# Reading a nanobody interface, change by change

The surface this nanobody covers is a stretch of strands and adjoining loops near the N-terminus of an FHA domain-containing protein from a Candidatus Melainabacteria bacterium.

Target: MPNSQVYLVLSETNEMFAITCPATIGSDRKSDVVLEHPYPEPIQVSITEADGKYQAKIEQGSFKAKSKIGIFPITVWTTINGKPLKSDMPLEEGDCLKIGENIYWFTLNAHDPPV

Starting nanobody: QVQLVESGGGPVEAGGSLRLSCAASGRTSDIYIMAWFRQAPGKEREFLSVLLLSGDSTSIADSVKGRFTMSRDPAKITVYLQMNGLKPEDTAVYYCAATSSRGVNLGRPQTGFDDWGQGTQVTVSS

In silico complex, binder last:
Amino acid sequence: MPNSQVYLVLSETNEMFAITCPATIGSDRKSDVVLEHPYPEPIQVSITEADGKYQAKIEQGSFKAKSKIGIFPITVWTTINGKPLKSDMPLEEGDCLKIGENIYWFTLNAHDPPV
Amino acid sequence: QVQLVESGGGPVEAGGSLRLSCAASGRTSDIYIMAWFRQAPGKEREFLSVLLLSGDSTSIADSVKGRFTMSRDPAKITVYLQMNGLKPEDTAVYYCAATSSRGVNLGRPQTGFDDWGQGTQVTVSS
Repeated sequence: MPNSQVYLVLSETNEMFAITCPATIGSDRKSDVVLEHPYPEPIQVSITEADGKYQAKIEQGSFKAKSKIGIFPITVWTTINGKPLKSDMPLEEGDCLKIGENIYWFTLNAHDPPV
Repeated sequence: QVQLVESGGGPVEAGGSLRLSCAASGRTSDIYIMAWFRQAPGKEREFLSVLLLSGDSTSIADSVKGRFTMSRDPAKITVYLQMNGLKPEDTAVYYCAATSSRGVNLGRPQTGFDDWGQGTQVTVSS
């Protein structure tokens, strides 16, 4: 059984999410962390721990999702540090997990966000 | 269905200590996060502390840091709040909360908990 907890800091609000692995981040209301901003399709990202190392992967959805602004097609991405989350990718202290407009900073250090 | 029962509240003199307990029963295998809150008369409910059960990791609010400590009994789903150096401003109803989620938003922690106890009164006299 995983014995680890991690924190995600939502960049927009500086709100800190305490999570215990394995945990999900996604569009479904049953996700452990529910996205604040929509993704063009259903999406679920998992964060897991093994041997003291953390990884993320997409369990449902795509790292590259199509949407529109009016009639103009746009692409919405899911990345870690700007690299598309194509497969299992490591997460380390200070990494940036982006799920569309939802930007989370990954940290193992608990402290209150600024007021 | 999870039931939470707080205990250990009561009157106490300023500077004193209390240890609150919260025992969970029912479908407790799905509980991953437990927390303590309090609500003083006329005030909004205040987050105090959260414990992630799998790693015994805790976070505690700045207002009580250094005086309050959250812990748990590993043999059963029971969490504790050790309260030291109590002040009259600590007078409140203290609530235990639990969730089956593996994550909680510490910026809006009240929204992350589905199961709540009925509360236990702590009254700190001068």

Every structure and binding outcome here is computed by a model, and none is measured. Numbering is sequential along each chain, not an antibody scheme. All changes are in the binder, and each trial builds on and is compared with the running best, initially the starting nanobody.

## Trial 1

Should we worry that p.Val104Ile/p.Arg108Gly might wreck binding?

Prediction: Yes, binding worsens sharply, and the starting design stays.

In CDR3, Val104 shares a backbone hydrogen bond with target Ala18, while Arg108 forms salt bridges with target Glu15 and Glu36. Glycine gives up that charge pairing, a plausible cost, though the bulkier isoleucine may contribute. The variant cannot be placed reliably.

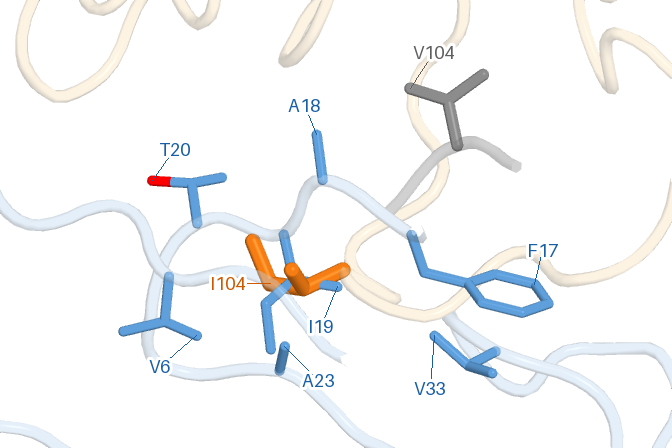
p.Val104Ile overlaid on the earlier pose near target Phe17, Ala18 and Ile19, with the old side chain gray, the new orange and target residues blue. Here and below, any dashes link polar atoms that lie close in one sampled model; a bond that most other predictions lack is treated as absent in the text.

## Trial 2

How does p.Ser57Phe/p.Ser101Arg look for binding?

Prediction: Promising. Binding improves, and both changes enter the running best.

In CDR2, Ser57 touches target Gln5 and hydrogen-bonds to Tyr7; phenylalanine lays its ring against both. In CDR3, Ser101 bonds to the backbone of target Asp32, whereas the longer arginine reaches the backbone of Arg29 and Ser31. Either change could explain the gain.

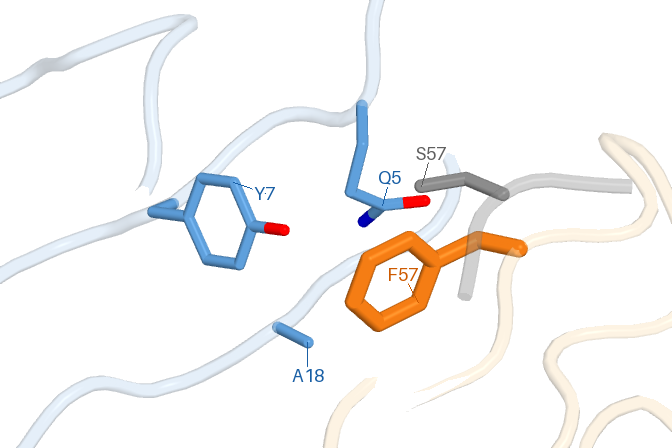
p.Ser57Phe beside target Gln5, Tyr7 and Ala18.

## Trial 3

Does p.Arg101Thr/p.Arg102Lys/p.Gly107Met disrupt association with the target?

Prediction: Yes, severely, so none of these CDR3 changes is kept.

Thr101 loses arginine's hydrogen bonds and only grazes target Asp32. Lys102 preserves the charge and the bonds to target Thr20, Pro22 and Asp32, but no longer rests against Thr20 or Pro22. Arginine's reach and flat tip may matter more than charge alone. Met107 adds contact with target Glu15, apparently too little to compensate.

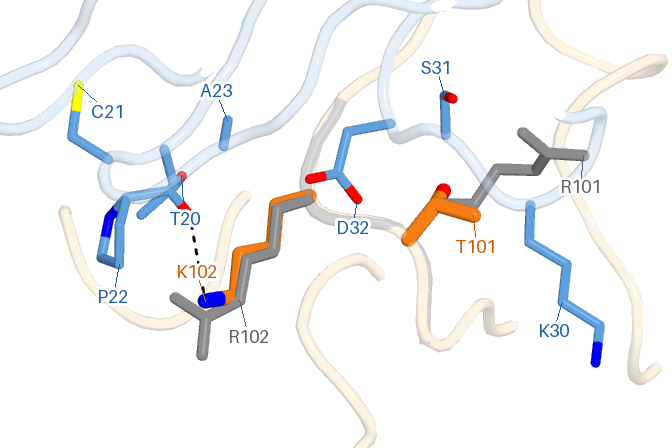
p.Arg102Lys/p.Arg101Thr near target Thr20, Pro22, Ser31 and Asp32.

## Trial 4

Is there reason to fear that p.Ser54Pro/p.Gly107Asn will harm binding?

Prediction: No, it should enhance binding, and this becomes the running best.

Pro54 in CDR2 trades serine's hydrogen bond to target Thr20 for close packing. Where Gly107 only brushes target Met16, asparagine bonds to its backbone and leans on Glu15. Binder Leu106 also gains contact with target Tyr7, and Arg102 bonds to the target's Cys21 backbone. An amide suits exposed backbone, but the two changes share the credit.

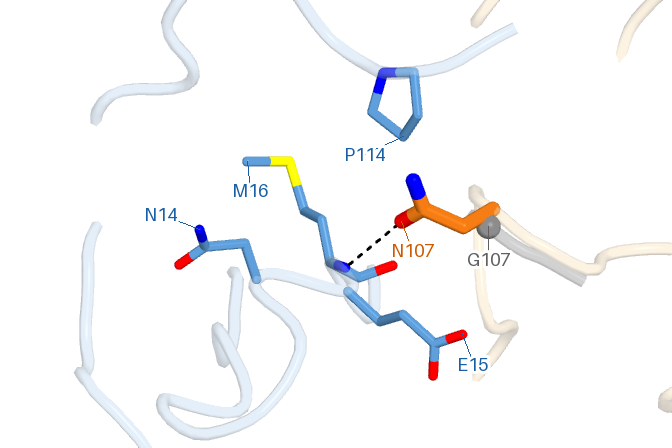
p.Gly107Asn beside target Asn14, Glu15 and Met16.

## Trial 5

What is the outlook for p.Gly55Gln/p.Asp56Gly/p.Thr99Ser?

Prediction: Unremarkable. Binding is about the same, and the running best stands.

Positions 55 and 56 in CDR2 and 99 in CDR3 begin without lasting target contacts. Only Gln55 acquires one, against target Asn3, while binder Arg102 settles against target Ala23. These additions seem to count for little.

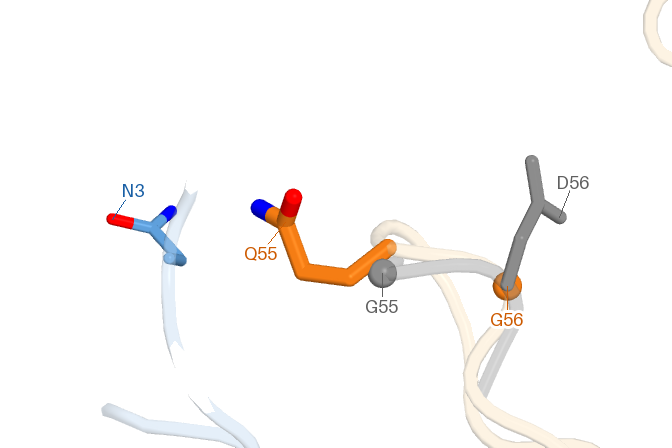
p.Gly55Gln/p.Asp56Gly near target Asn3.

## Trial 6

Does p.Gly55Gln/p.Gln110Leu disturb the association?

Prediction: No, association is essentially unaffected, and the pair is set aside.

Unlike glycine, Gln55 hydrogen-bonds to target Gln5 and Thr20. The backbone of binder Leu53 also bonds to Thr20, but Pro54 loses its contact there, so gains and losses may cancel. Position 110 in CDR3 makes no persistent contact either way.

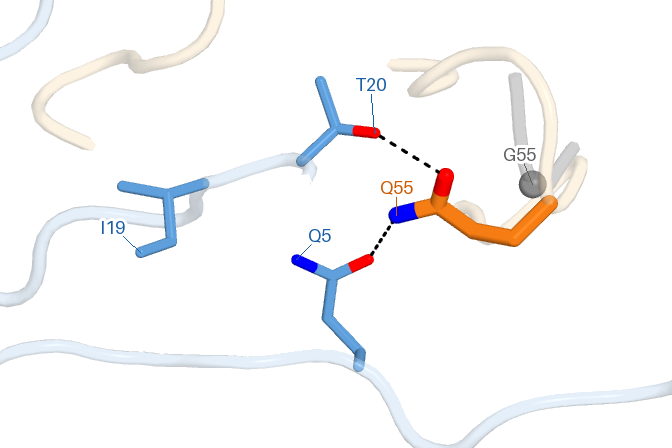
p.Gly55Gln near target Gln5, Ile19 and Thr20.

## Trial 7

Should p.Arg102Pro/p.Val104Gly make us nervous about binding?

Prediction: Yes, binding falls steeply, and both changes are dropped.

Binder residues 102 and 104 pair their backbones with target Thr20 and Ala18, much like a neighboring strand. Proline lacks the amide hydrogen used in such pairing and removes arginine's side-chain contacts, while glycine may loosen the loop. No trustworthy complex emerges.

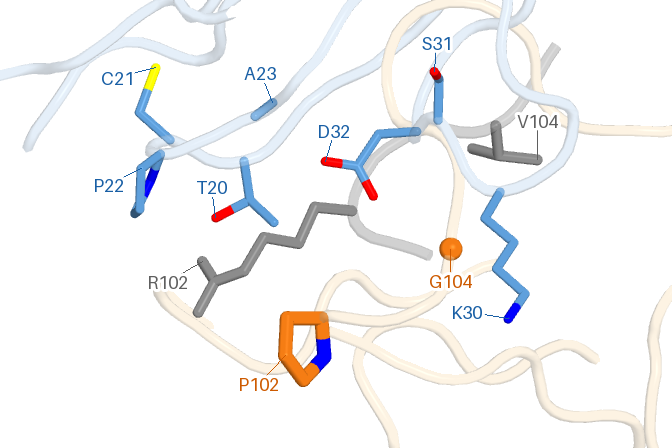
p.Arg102Pro/p.Val104Gly overlaid on the earlier pose near target Thr20, Pro22 and Asp32.

## Trial 8

How does binding fare with p.Leu52Phe/p.Phe57Val?

Prediction: Poorly. Binding deteriorates, so the running best is unchanged.

Leu52 in CDR2 sits against target Ala18 and Ile19, and phenylalanine extends this to Gln5 and Thr20. The smaller Val57 keeps target Gln5 but loses Tyr7. Binder Pro54 also leaves target Thr20, and Arg102 loses its bond to Cys21. Moving the bulk from 57 to 52 may unsettle neighboring contacts.

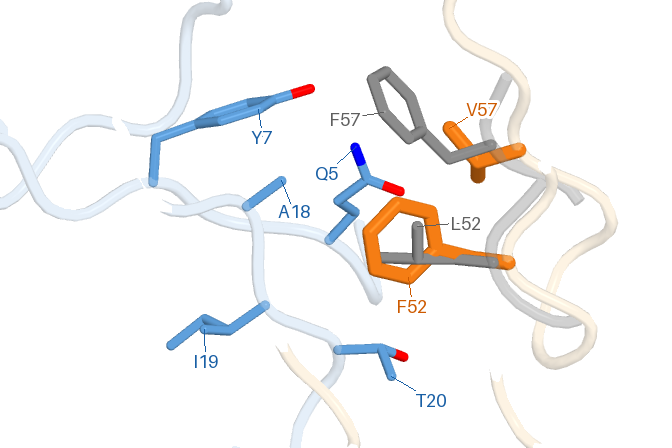
p.Leu52Phe/p.Phe57Val beside target Gln5, Tyr7, Ala18 and Thr20.

## Trial 9

Does p.Leu52Met/p.Leu106Trp/p.Arg108Tyr interfere with association?

Prediction: Yes, association is badly disrupted, and nothing carries forward.

Leu106 in CDR3 fits against target Tyr7, Met16 and Ala18, where tryptophan may be too large. Tyrosine cannot reproduce Arg108's salt bridges, and methionine replaces Leu52's branched shape with a flexible chain. With the variant's placement uncertain, the blame cannot be divided.

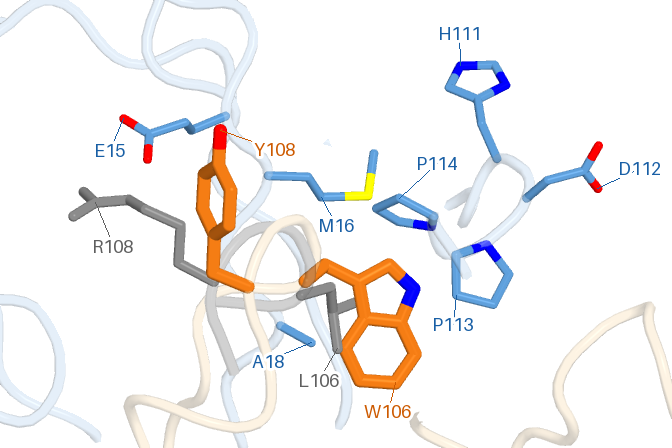
p.Leu106Trp/p.Arg108Tyr near target Glu15, Met16 and Ala18.

## Trial 10

Need we worry about what p.Arg102Met/p.Asn105Arg does to binding?

Prediction: Yes, binding becomes far weaker, and the pair is discarded.

Methionine lacks Arg102's hydrogen-bonding tip. Asn105 in CDR3 bonds to target Glu15 and nestles against Phe17; arginine complements the glutamate's charge but may be too long there. These are inferences, since the model finds no dependable arrangement.

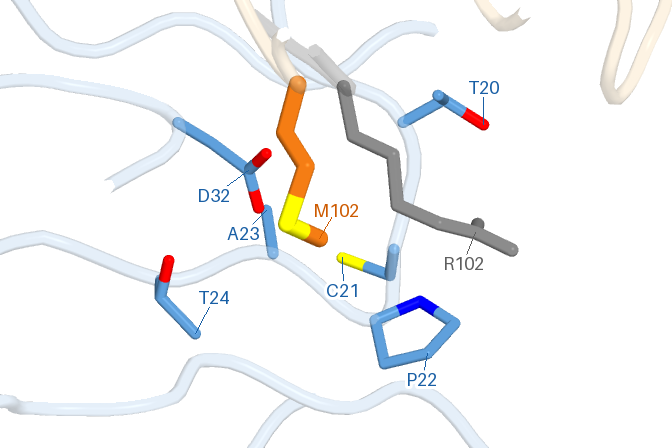
p.Arg102Met overlaid on the earlier pose near target Thr20, Pro22 and Asp32.

## Trial 11

How do the prospects look for p.Pro54Tyr/p.Leu106Ser?

Prediction: Very poor. Binding drops heavily, and the running best holds.

Tyrosine puts a large ring where compact Pro54 meets target Thr20. Small, polar serine probably leaves bare the hydrophobic patch that Leu106 covers. Either could be responsible, and the variant has no convincing bound position.

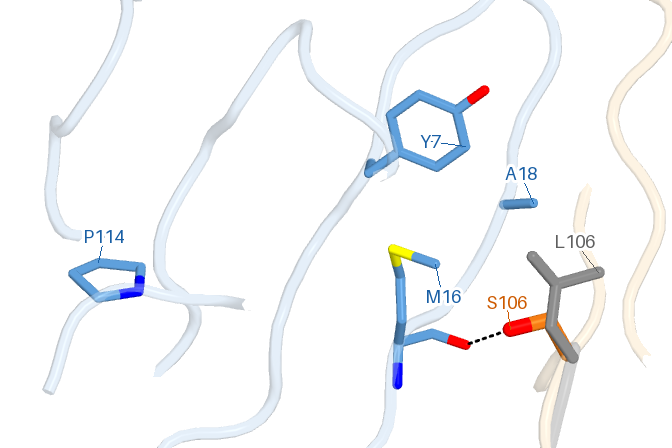
p.Leu106Ser near target Tyr7, Met16 and Ala18.

## Trial 12

Does p.Phe57Tyr/p.Gly103Asn upset association with the target?

Prediction: Yes, drastically, so neither change is retained.

Tyrosine adds a hydroxyl to the ring lying against target Gln5 and Tyr7. Gly103 in CDR3 skims target Ala18, Ile19 and Asp32, and there may be no room for a side chain. The modelled complex is too uncertain to confirm this.

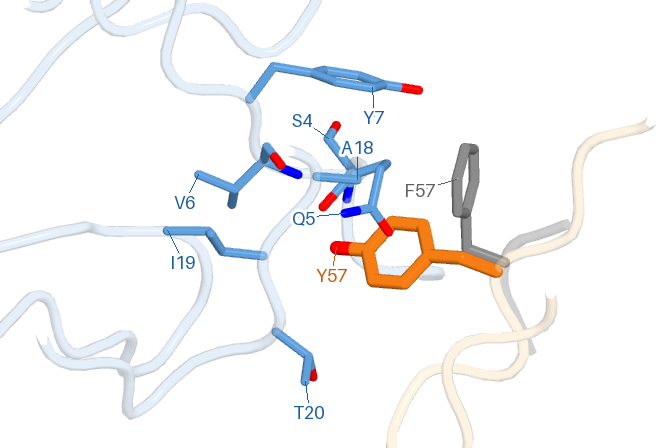
p.Phe57Tyr overlaid on the earlier pose near target Gln5 and Tyr7.

## Trial 13

Is p.Leu52Arg/p.Gly103Ser/p.Asn105Gln a cause for concern?

Prediction: Yes, binding suffers greatly, and all three changes are left behind.

Arg52 brings charge to a nonpolar contact with target Ala18 and Ile19. Gln105 lengthens the side chain that meets target Glu15, and Ser103 again adds bulk in place of glycine. Crowding is plausible, but there is no reliable structure to check.

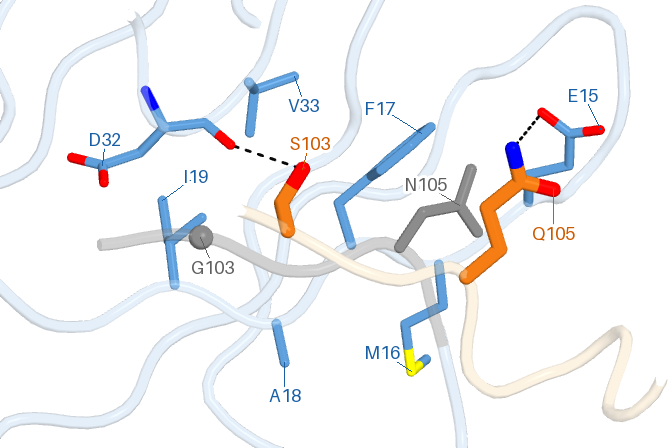
p.Asn105Gln/p.Gly103Ser near target Glu15, Phe17, Ile19 and Asp32.

## Trial 14

What should we expect from p.Arg102Ala/p.Leu106Asn?

Prediction: Much poorer binding, leaving the running best in place.

Alanine cannot span target Thr20, Pro22 and Asp32 as Arg102 does. Asparagine is near leucine's size but polar, a likely mismatch for target Met16 and Ala18. The model cannot settle on how this variant docks.

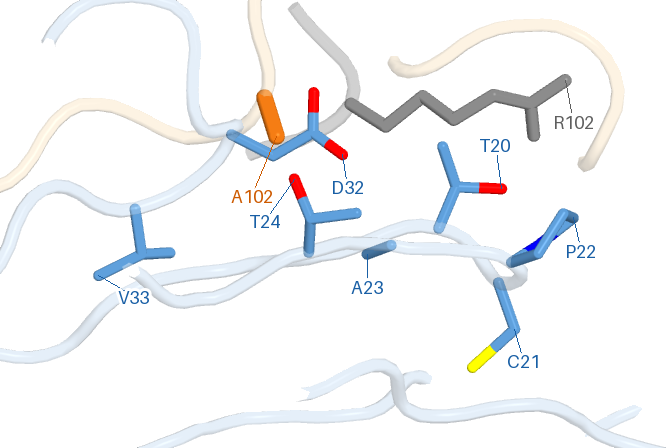
p.Arg102Ala overlaid on the earlier pose near target Thr20, Pro22 and Asp32.

## Trial 15

Does p.Ile33Leu/p.Gly55Gln/p.Gln110Leu disrupt the association?

Prediction: No, association is promoted, and this becomes the running best.

Leu33 in CDR1 and Gln55 now lightly touch target Thr20, while Leu110 has no regular contact. Binder Leu52 gains target Gln5 and Thr20, and Leu53's backbone bonds to Thr20. Lost are the binder-to-target contacts of Pro54 with Thr20, Phe57 with Tyr7 and Arg102 with Cys21.

The difference from trial 6 is p.Ile33Leu alone, so it appears to tip the balance in this background. Its slight contact does not explain why.

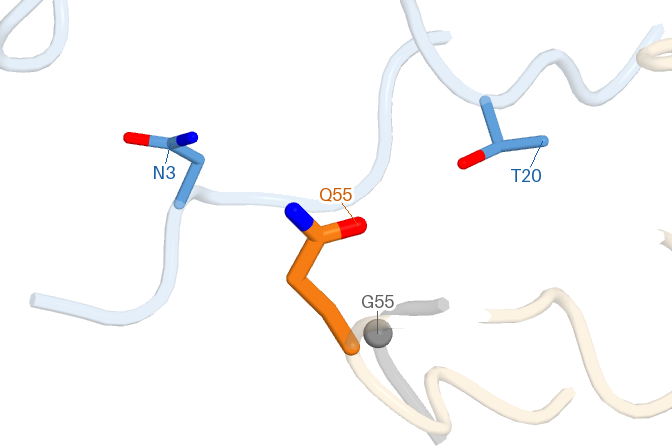
p.Gly55Gln near target Asn3 and Thr20.

## What this target wants

The best design overall combines trials 2, 4 and 15. It has a confidently modelled interface and is predicted to bind far better than the start.

Final nanobody: QVQLVESGGGPVEAGGSLRLSCAASGRTSDIYLMAWFRQAPGKEREFLSVLLLPQDFTSIADSVKGRFTMSRDPAKITVYLQMNGLKPEDTAVYYCAATSRRGVNLNRPLTGFDDWGQGTQVTVSS

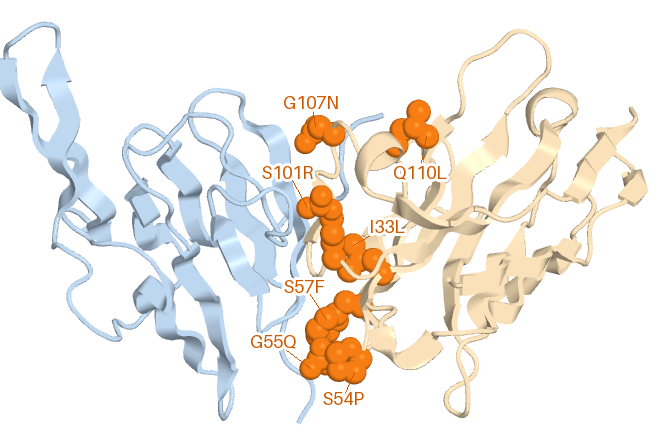
The whole final complex, with the target pale blue, the binder pale orange and side chains that differ from the start as orange spheres.

The predictions favor a CDR3 whose backbone at 102, 104 and 106 pairs with target Thr20, Ala18 and Met16. They favor arginine at 101 and 102 for reaching target backbone, and at 108 for the charges of Glu15 and Glu36. Between these sit glycine at 103, valine at 104, short amides at 105 and 107, and a medium hydrophobic leucine at 106. In CDR2, the favored set is Leu52 against target Ala18 and Ile19, compact Pro54, and Phe57 against target Gln5, supported by Leu33 in CDR1.

Because changes come in groups, these preferences are mostly inferred. The predictions argue against replacing Arg102, even with lysine, removing the charge at 108, adding a side chain at 103, lengthening 105, or making 106 bulky or polar.